# A nanobody against a cold shock domain

The target was a cold shock domain-containing protein from Terriglobia, possibly just one domain of it.

Target sequence: MPAGEQGGSVVTYFEAKGFGFLRPDDGGRDIFFHVSRLTEGLATELRPGTRVLYELGMDRTGKMAASSVRIAPAE

Starting nanobody sequence: QLQLVESGGGLVQAGGSLRLSCTASGSADIMGWFRQGPGKEREFVAVISDDSSIIYYVDSVKGRFTISRDNAKNTLYLQMNSLKSEDTAVYYCAAIRFTRSDYQWYWGKGTRVTVSS

Structure prediction before any mutation:
Amino acid sequence: MPAGEQGGSVVTYFEAKGFGFLRPDDGGRDIFFHVSRLTEGLATELRPGTRVLYELGMDRTGKMAASSVRIAPAE
Amino acid sequence: QLQLVESGGGLVQAGGSLRLSCTASGSADIMGWFRQGPGKEREFVAVISDDSSIIYYVDSVKGRFTISRDNAKNTLYLQMNSLKSEDTAVYYCAAIRFTRSDYQWYWGKGTRVTVSS
């Protein structure tokens, strides 16, 4: 799969543990993310429905996790 | 190093039940189950935090699967009820250890579950 940013939205974020799941815009499987990979935006913005841009991991999780995630700019 | 060993896979008829176990060699912040069906990529099934206060399921198994853990035995369970043919997969135990600024995954070798019609 080619690398690059994809669009999605937060399904849930568990603040106490710093992880959550996002749903790809294309309707794929829920993707794990950890707040340590948040590159833009504040963790307090991570709520159900928050728009994000993310990249999939290439090796450590076999594309089951976001290697980076950022809060999408408002329109 | 954290070692994870799954057991409990097998052949079961649709509508049936199966219980998977995973024994860990030590503790982890998050444990969970992932699965890989024939010709598919590995996908998330369920996770549980170390104190069981956070439990999350993929929509397709919610209400049918129950994840639990026994910390005294470092053992993770997945009770699978009302099994469907689409649940056929190799099921992998997974664990995550959080570090100060990142996290690390650990994986078992998997246990095969086959659901026949």
């Amino acid at each position: 799969m080619p690398a690059g940013e994809q669009g999605g939205s937060v399904v849930t974020y568990f603040e106490a543990k710093g992880f959550g799941f996002l749903r790809p815009d294309d309707g794929g499987r829920d993707i794990f993310f950890h707040v340590s990979r948040l590159t833009e935006g504040l963790a307090t913005e991570l709520r159900p429905g928050t728009r994000v841009l993310y990249e999939l991991g290439m090796d450590r999780t076999g594309k089951m996790a976001a290697s980076s995630v950022r809060i999408a700019p408002a329109e | 190093q954290l070692q994870l060993v799954e057991s409990g896979g097998g052949l079961v008829q649709a509508g049936g039940s199966l219980r998977l176990s995973c024994t860990a060699s030590g503790s982890a912040d998050i444990m969970g189950w992932f699965r890989q069906g024939p010709g598919k990529e590995r996908e998330f099934v369920a996770v549980i935090s170390d104190d069981s206060s956070i439990i999350y399921y993929v929509d397709s198994v919610k209400g049918r699967f129950t994840i639990s853990r026994d910390n005294a035995k470092n053992t993770l369970y997945l009770q699978m009820n009302s099994l469907k043919s689409e649940d056929t997969a190799v099921y992998y135990c997974a664990a995550i250890r959080f570090t100060r600024s990142d996290y690390q995954w650990y994986w078992g070798k998997g246990t095969r579950v086959t659901v026949s019609s």

The site on the target was an aromatic face formed by the strand residues Phe14, Phe19, Phe21, Phe32 and His34. Around it lay charged residues, including Lys17, Arg23, Arg29, Asp30 and Arg37, and a helical stretch carrying Thr61 and Met64. Numbering is sequential along each chain and follows no antibody scheme.

All structures and binding outcomes were computed, and none was measured. Each variant introduced swaps into the parent sequence, meaning the best nanobody up to that point.

## p.Ile54Tyr

The first variant carried p.Ile54Tyr and was predicted to bind more loosely than the parent sequence. The isoleucine had rested against target Phe14, Lys17 and Phe19, whereas tyrosine kept only Phe14. Binder Val47, Tyr56 and Glu43 also lost packing, against target Phe19, Phe14 and Arg29 respectively. The larger ring probably fitted poorly and disturbed the wider interface.

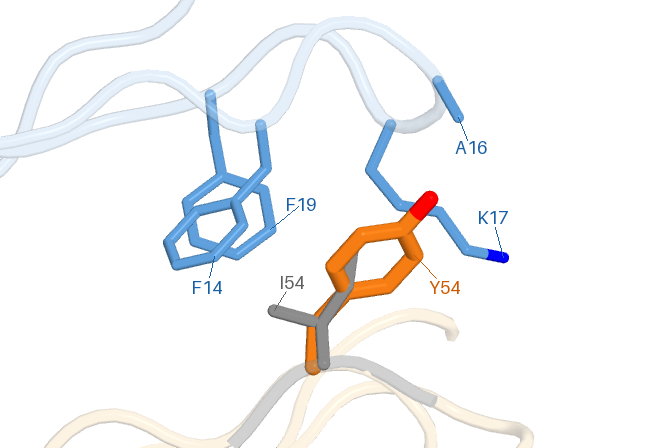
The p.Ile54Tyr swap, with the old side chain gray, the new one orange, and target Phe14, Ala16, Lys17 and Phe19 blue. Here and below, any dashes link polar atoms that lie close in one sampled model; the description keeps to bonds found in a majority of the models.

## p.Tyr103Ser

The swap p.Tyr103Ser gave a worse predicted binder. Tyrosine had lain against target Phe32, His34 and Arg37, while serine only grazed Phe32. Binder Asp51 gained a salt bridge to target Lys17, and binder Phe98 reached target Phe32, but these apparently could not replace the missing ring.

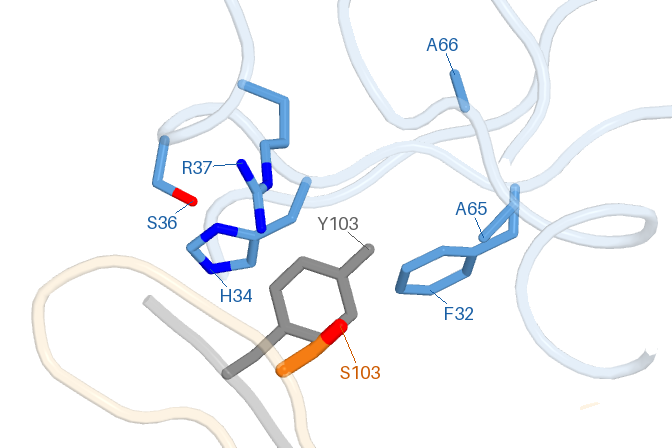
The p.Tyr103Ser swap beside target Phe32, His34 and Arg37.

## p.Val47Ile/p.Ile96Phe

Together, p.Val47Ile/p.Ile96Phe lowered the predicted affinity. Binder Val47 had contacted target Phe19 and Phe21, and binder Ile96 had contacted target Phe32. The variant could not be placed reliably on the target. Both swaps added bulk, so crowding was plausible, but neither could be blamed individually.

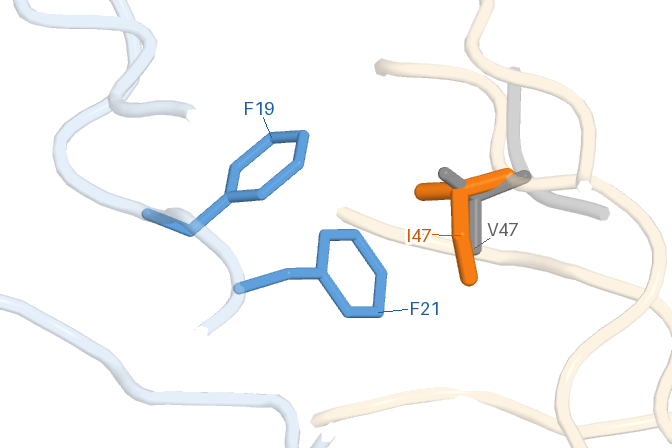
The p.Val47Ile swap beside target Phe19 and Phe21.

## p.Tyr56Thr

With p.Tyr56Thr, predicted binding weakened sharply. Tyrosine had nestled among target Val11, Thr12, Phe14 and Phe21 and formed a hydrogen bond to target Asp30. No dependable model of the new complex emerged. Threonine also has a hydroxyl, but was probably too short to supply either the packing or that bond.

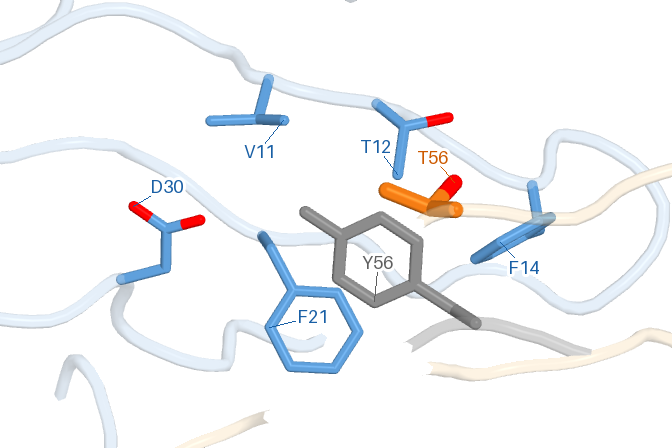
The p.Tyr56Thr swap among target Val11, Thr12, Phe14, Phe21 and Asp30.

## p.Asp102Ile

The variant with p.Asp102Ile was a looser predicted binder than the parent sequence. Aspartate had formed a salt bridge with target Arg37, while isoleucine found no stable contact. Losing that polar partner likely outweighed a new salt bridge between binder Asp51 and target Lys17.

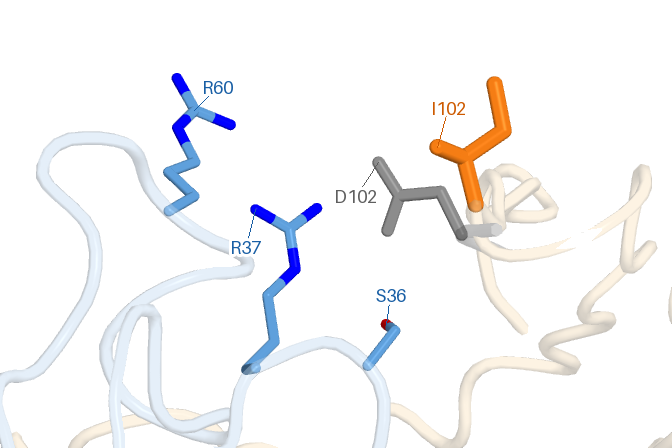
The p.Asp102Ile swap near target Ser36, Arg37 and Arg60.

## p.Ser49Thr

The swap p.Ser49Thr brought essentially no change in predicted binding. Serine had only brushed target Lys17. Threonine settled against target Lys17 and Phe19, and binder Asp51 gained a salt bridge to that lysine. The added contacts yielded no clear benefit, and the swap was not kept.

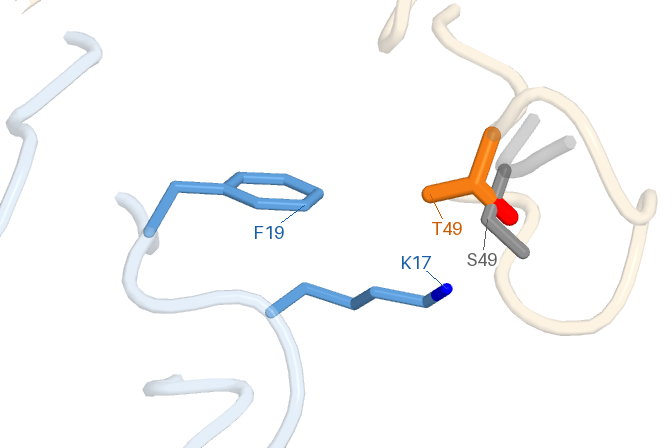
The p.Ser49Thr swap beside target Lys17 and Phe19.

## p.Tyr56Ile/p.Trp105Pro

The pair p.Tyr56Ile/p.Trp105Pro greatly lowered the expected affinity. It removed the tyrosine that had spanned target Val11, Thr12, Phe14, Phe21 and Asp30, along with the tryptophan on target Phe32, and left the binding geometry uncertain. Proline may have strained the backbone, although the earlier threonine variant suggested that losing binder Tyr56 could be damaging enough by itself.

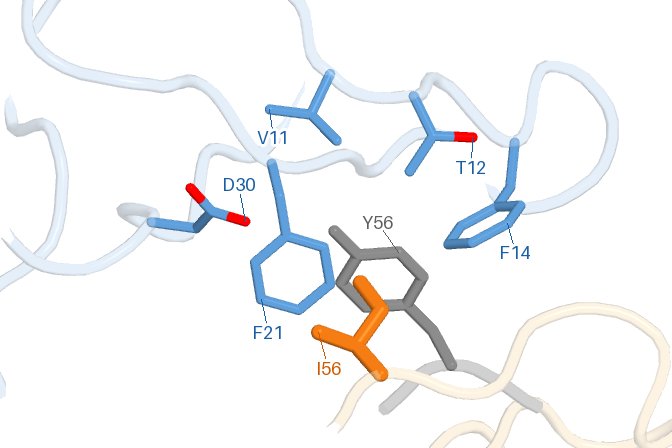
The p.Tyr56Ile swap among target Val11, Thr12, Phe14, Phe21 and Asp30.

## p.Trp105Phe

With p.Trp105Phe, predicted binding improved. Phenylalanine preserved the tryptophan's contact with target Phe32 and added one with target Thr61. The smaller ring seemed to fit better between the strand and the helical stretch while remaining aromatic. This variant became the parent sequence.

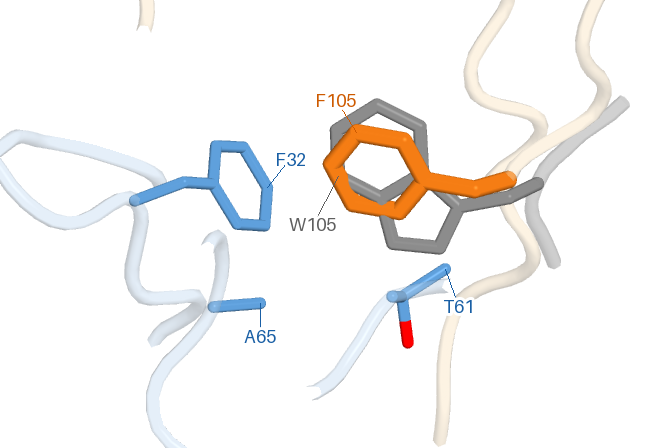
The p.Trp105Phe swap beside target Phe32, Thr61 and Ala65.

## p.Asp102Thr

The p.Asp102Thr variant was predicted to bind about as tightly as the parent sequence. The salt bridge to target Arg37 became a hydrogen bond, and binder Phe105 lost contact with target Thr61. Unlike isoleucine, threonine still offered the arginine a polar partner, which may explain why it was tolerated. The parent sequence kept its aspartate.

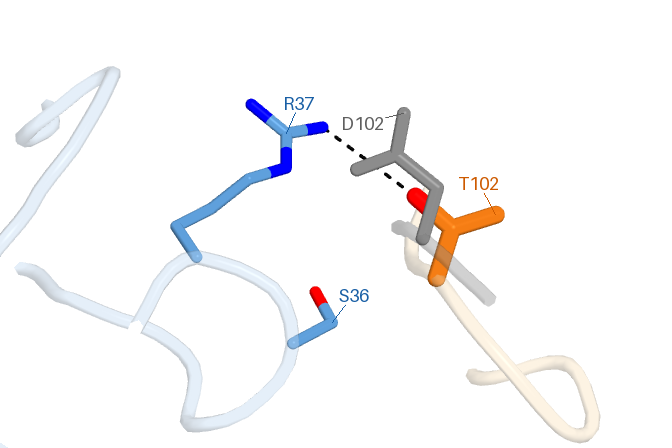
The p.Asp102Thr swap beside target Ser36 and Arg37.

## p.Asp102Ser/p.Tyr103Phe

Combining p.Asp102Ser/p.Tyr103Phe made no appreciable difference to modelled binding. Serine replaced the salt bridge to target Arg37 with a hydrogen bond. Phenylalanine retained the tyrosine's contacts with target Phe32, His34 and Arg37 and added target Ala65. This result alone could not distinguish two neutral swaps from two opposing ones, and the pair was not carried forward.

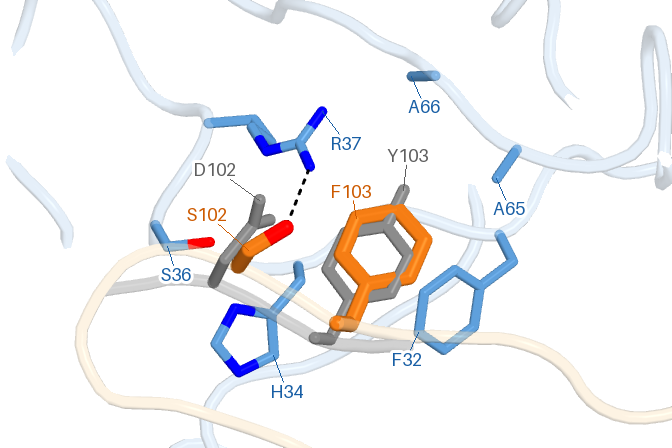
The p.Asp102Ser/p.Tyr103Phe swaps near target Phe32, His34, Ser36, Arg37 and Ala65.

## p.Asp29Glu

The swap p.Asp29Glu left predicted affinity about the same. Aspartate had made only a glancing contact with target Lys17, and the longer glutamate made no lasting one. The position appeared peripheral, and the parent sequence stood.

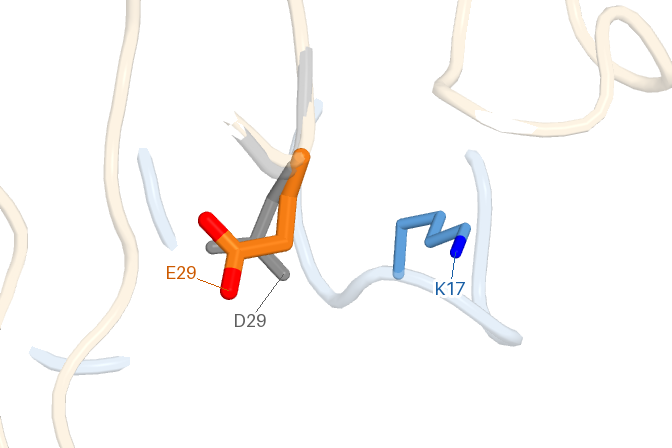
The p.Asp29Glu swap near target Lys17.

## p.Ile54Leu/p.Asp102Glu

With p.Ile54Leu/p.Asp102Glu, computed binding weakened. Leucine held target Phe14 and Lys17 but lost Phe19, while glutamate maintained the salt bridge to target Arg37. Elsewhere, binder Glu41 traded packing against target Lys63 for a salt bridge with target Arg29, binder Glu43 stopped packing against that arginine, and binder Tyr56 gained target Val11. Position 54 had also lost Phe19 when it was tyrosine, which made leucine a suspect, but the two swaps were not separated.

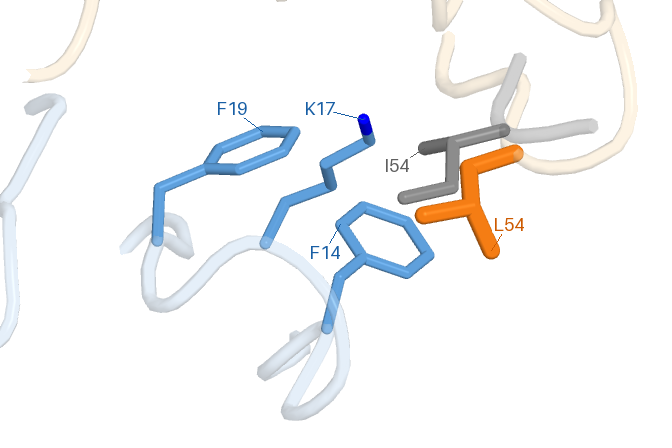
The p.Ile54Leu swap beside target Phe14, Lys17 and Phe19.

## p.Tyr103Phe

Evaluated alone, p.Tyr103Phe produced a tighter predicted binder than the parent sequence. The ring still met target Phe32, His34 and Arg37 and now also reached Ala65, suggesting that it sat more snugly without a hydroxyl. Binder Tyr56 gained contact with target Val11, and binder Glu41 lost target Lys63. By comparison, the serine at binder position 102 had probably cancelled this benefit in the earlier pair. The swap joined p.Trp105Phe in the parent sequence.

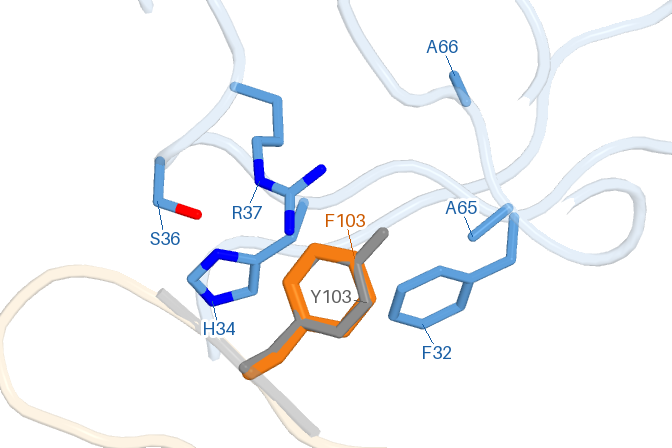
The p.Tyr103Phe swap beside target Phe32, His34, Arg37 and Ala65.

## p.Ser49Glu/p.Phe103Trp

The combination p.Ser49Glu/p.Phe103Trp gave a far worse predicted binder. Binder Ser49 had skimmed target Lys17, and binder Phe103 had fitted among target Phe32, His34, Arg37 and Ala65. The new complex was too uncertain to interpret. Glutamate may have brought charge too near the aromatic face, or tryptophan may have been too large, or both.

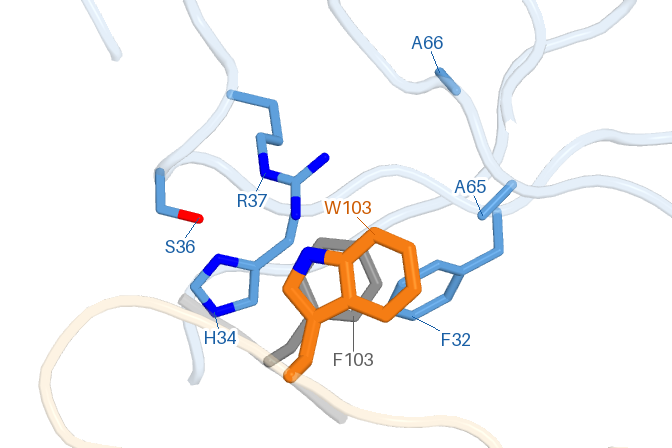
The p.Phe103Trp swap beside target Phe32, His34, Arg37 and Ala65.

## p.Arg100Glu

The swap p.Arg100Glu kept the expected affinity roughly unchanged. Neither side chain engaged the target consistently, which probably explained why even a charge reversal mattered so little. It was not retained.

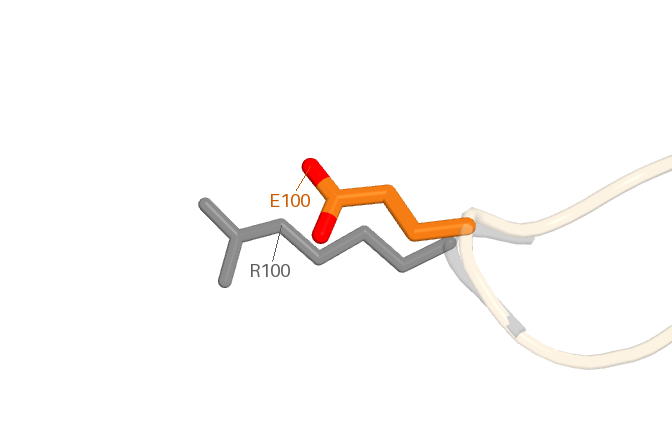
The p.Arg100Glu swap, with no target residue close enough to be drawn.

## p.Ile30Leu/p.Phe98Leu

With p.Ile30Leu/p.Phe98Leu, predicted binding improved. Binder Leu30 touched target Phe19, as isoleucine had. Binder Leu98 kept target Lys17 but gave up the ring's contacts with Phe19 and His34, while neighbouring binder Thr99 gained a backbone hydrogen bond to target His34. A smaller side chain may have let the loop settle, although neither swap was tested alone. Both were kept.

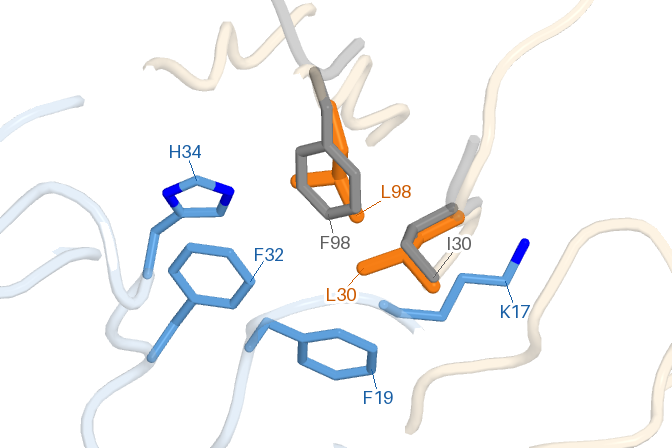
The p.Ile30Leu/p.Phe98Leu swaps near target Lys17, Phe19, Phe32 and His34.

## The final design and what the target wanted

The best design carried p.Ile30Leu/p.Phe98Leu/p.Tyr103Phe/p.Trp105Phe. It was predicted to bind far better than the starting nanobody, with a confidently modelled interface.

Final sequence: QLQLVESGGGLVQAGGSLRLSCTASGSADLMGWFRQGPGKEREFVAVISDDSSIIYYVDSVKGRFTISRDNAKNTLYLQMNSLKSEDTAVYYCAAIRLTRSDFQFYWGKGTRVTVSS

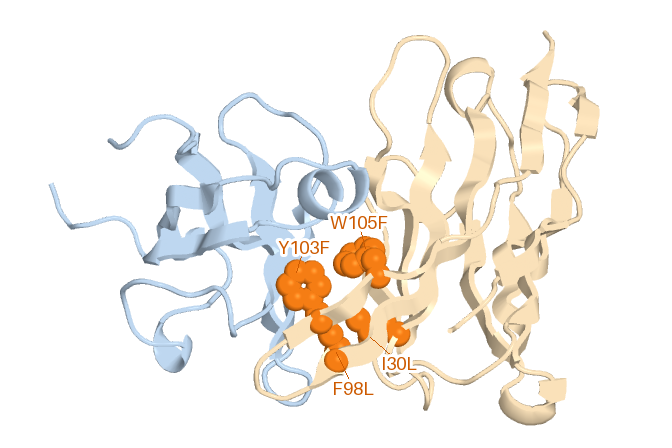
The whole final complex, with the target pale blue, the binder pale orange, and side chains that differ from the start as orange spheres.

The predictions favored covering the target's aromatic face with hydrophobic side chains of well-matched size and shape. On one side, they favored binder Tyr56, with its packing and its hydrogen bond to target Asp30, and binder Ile54, which spanned target Phe14, Lys17 and Phe19. Around target Phe32, they preferred phenylalanine at binder positions 103 and 105. Leucines at binder positions 30 and 98 were favored as a pair.

At the rim, target Arg37 was best served by aspartate or threonine at binder position 102. Binder Asp50 and Asp59 formed salt bridges with target Lys17 and Arg23 but were never varied, and single swaps at binder positions 29, 49 and 100 made little difference.

The predictions argued against replacing binder Tyr56, and against tyrosine at 54, isoleucine at 102 or serine at 103. Less certainly, because these swaps came in pairs, they also disfavored extra bulk at 47, 96 or 103, leucine at 54, glutamate at 49 or 102, and proline at 105.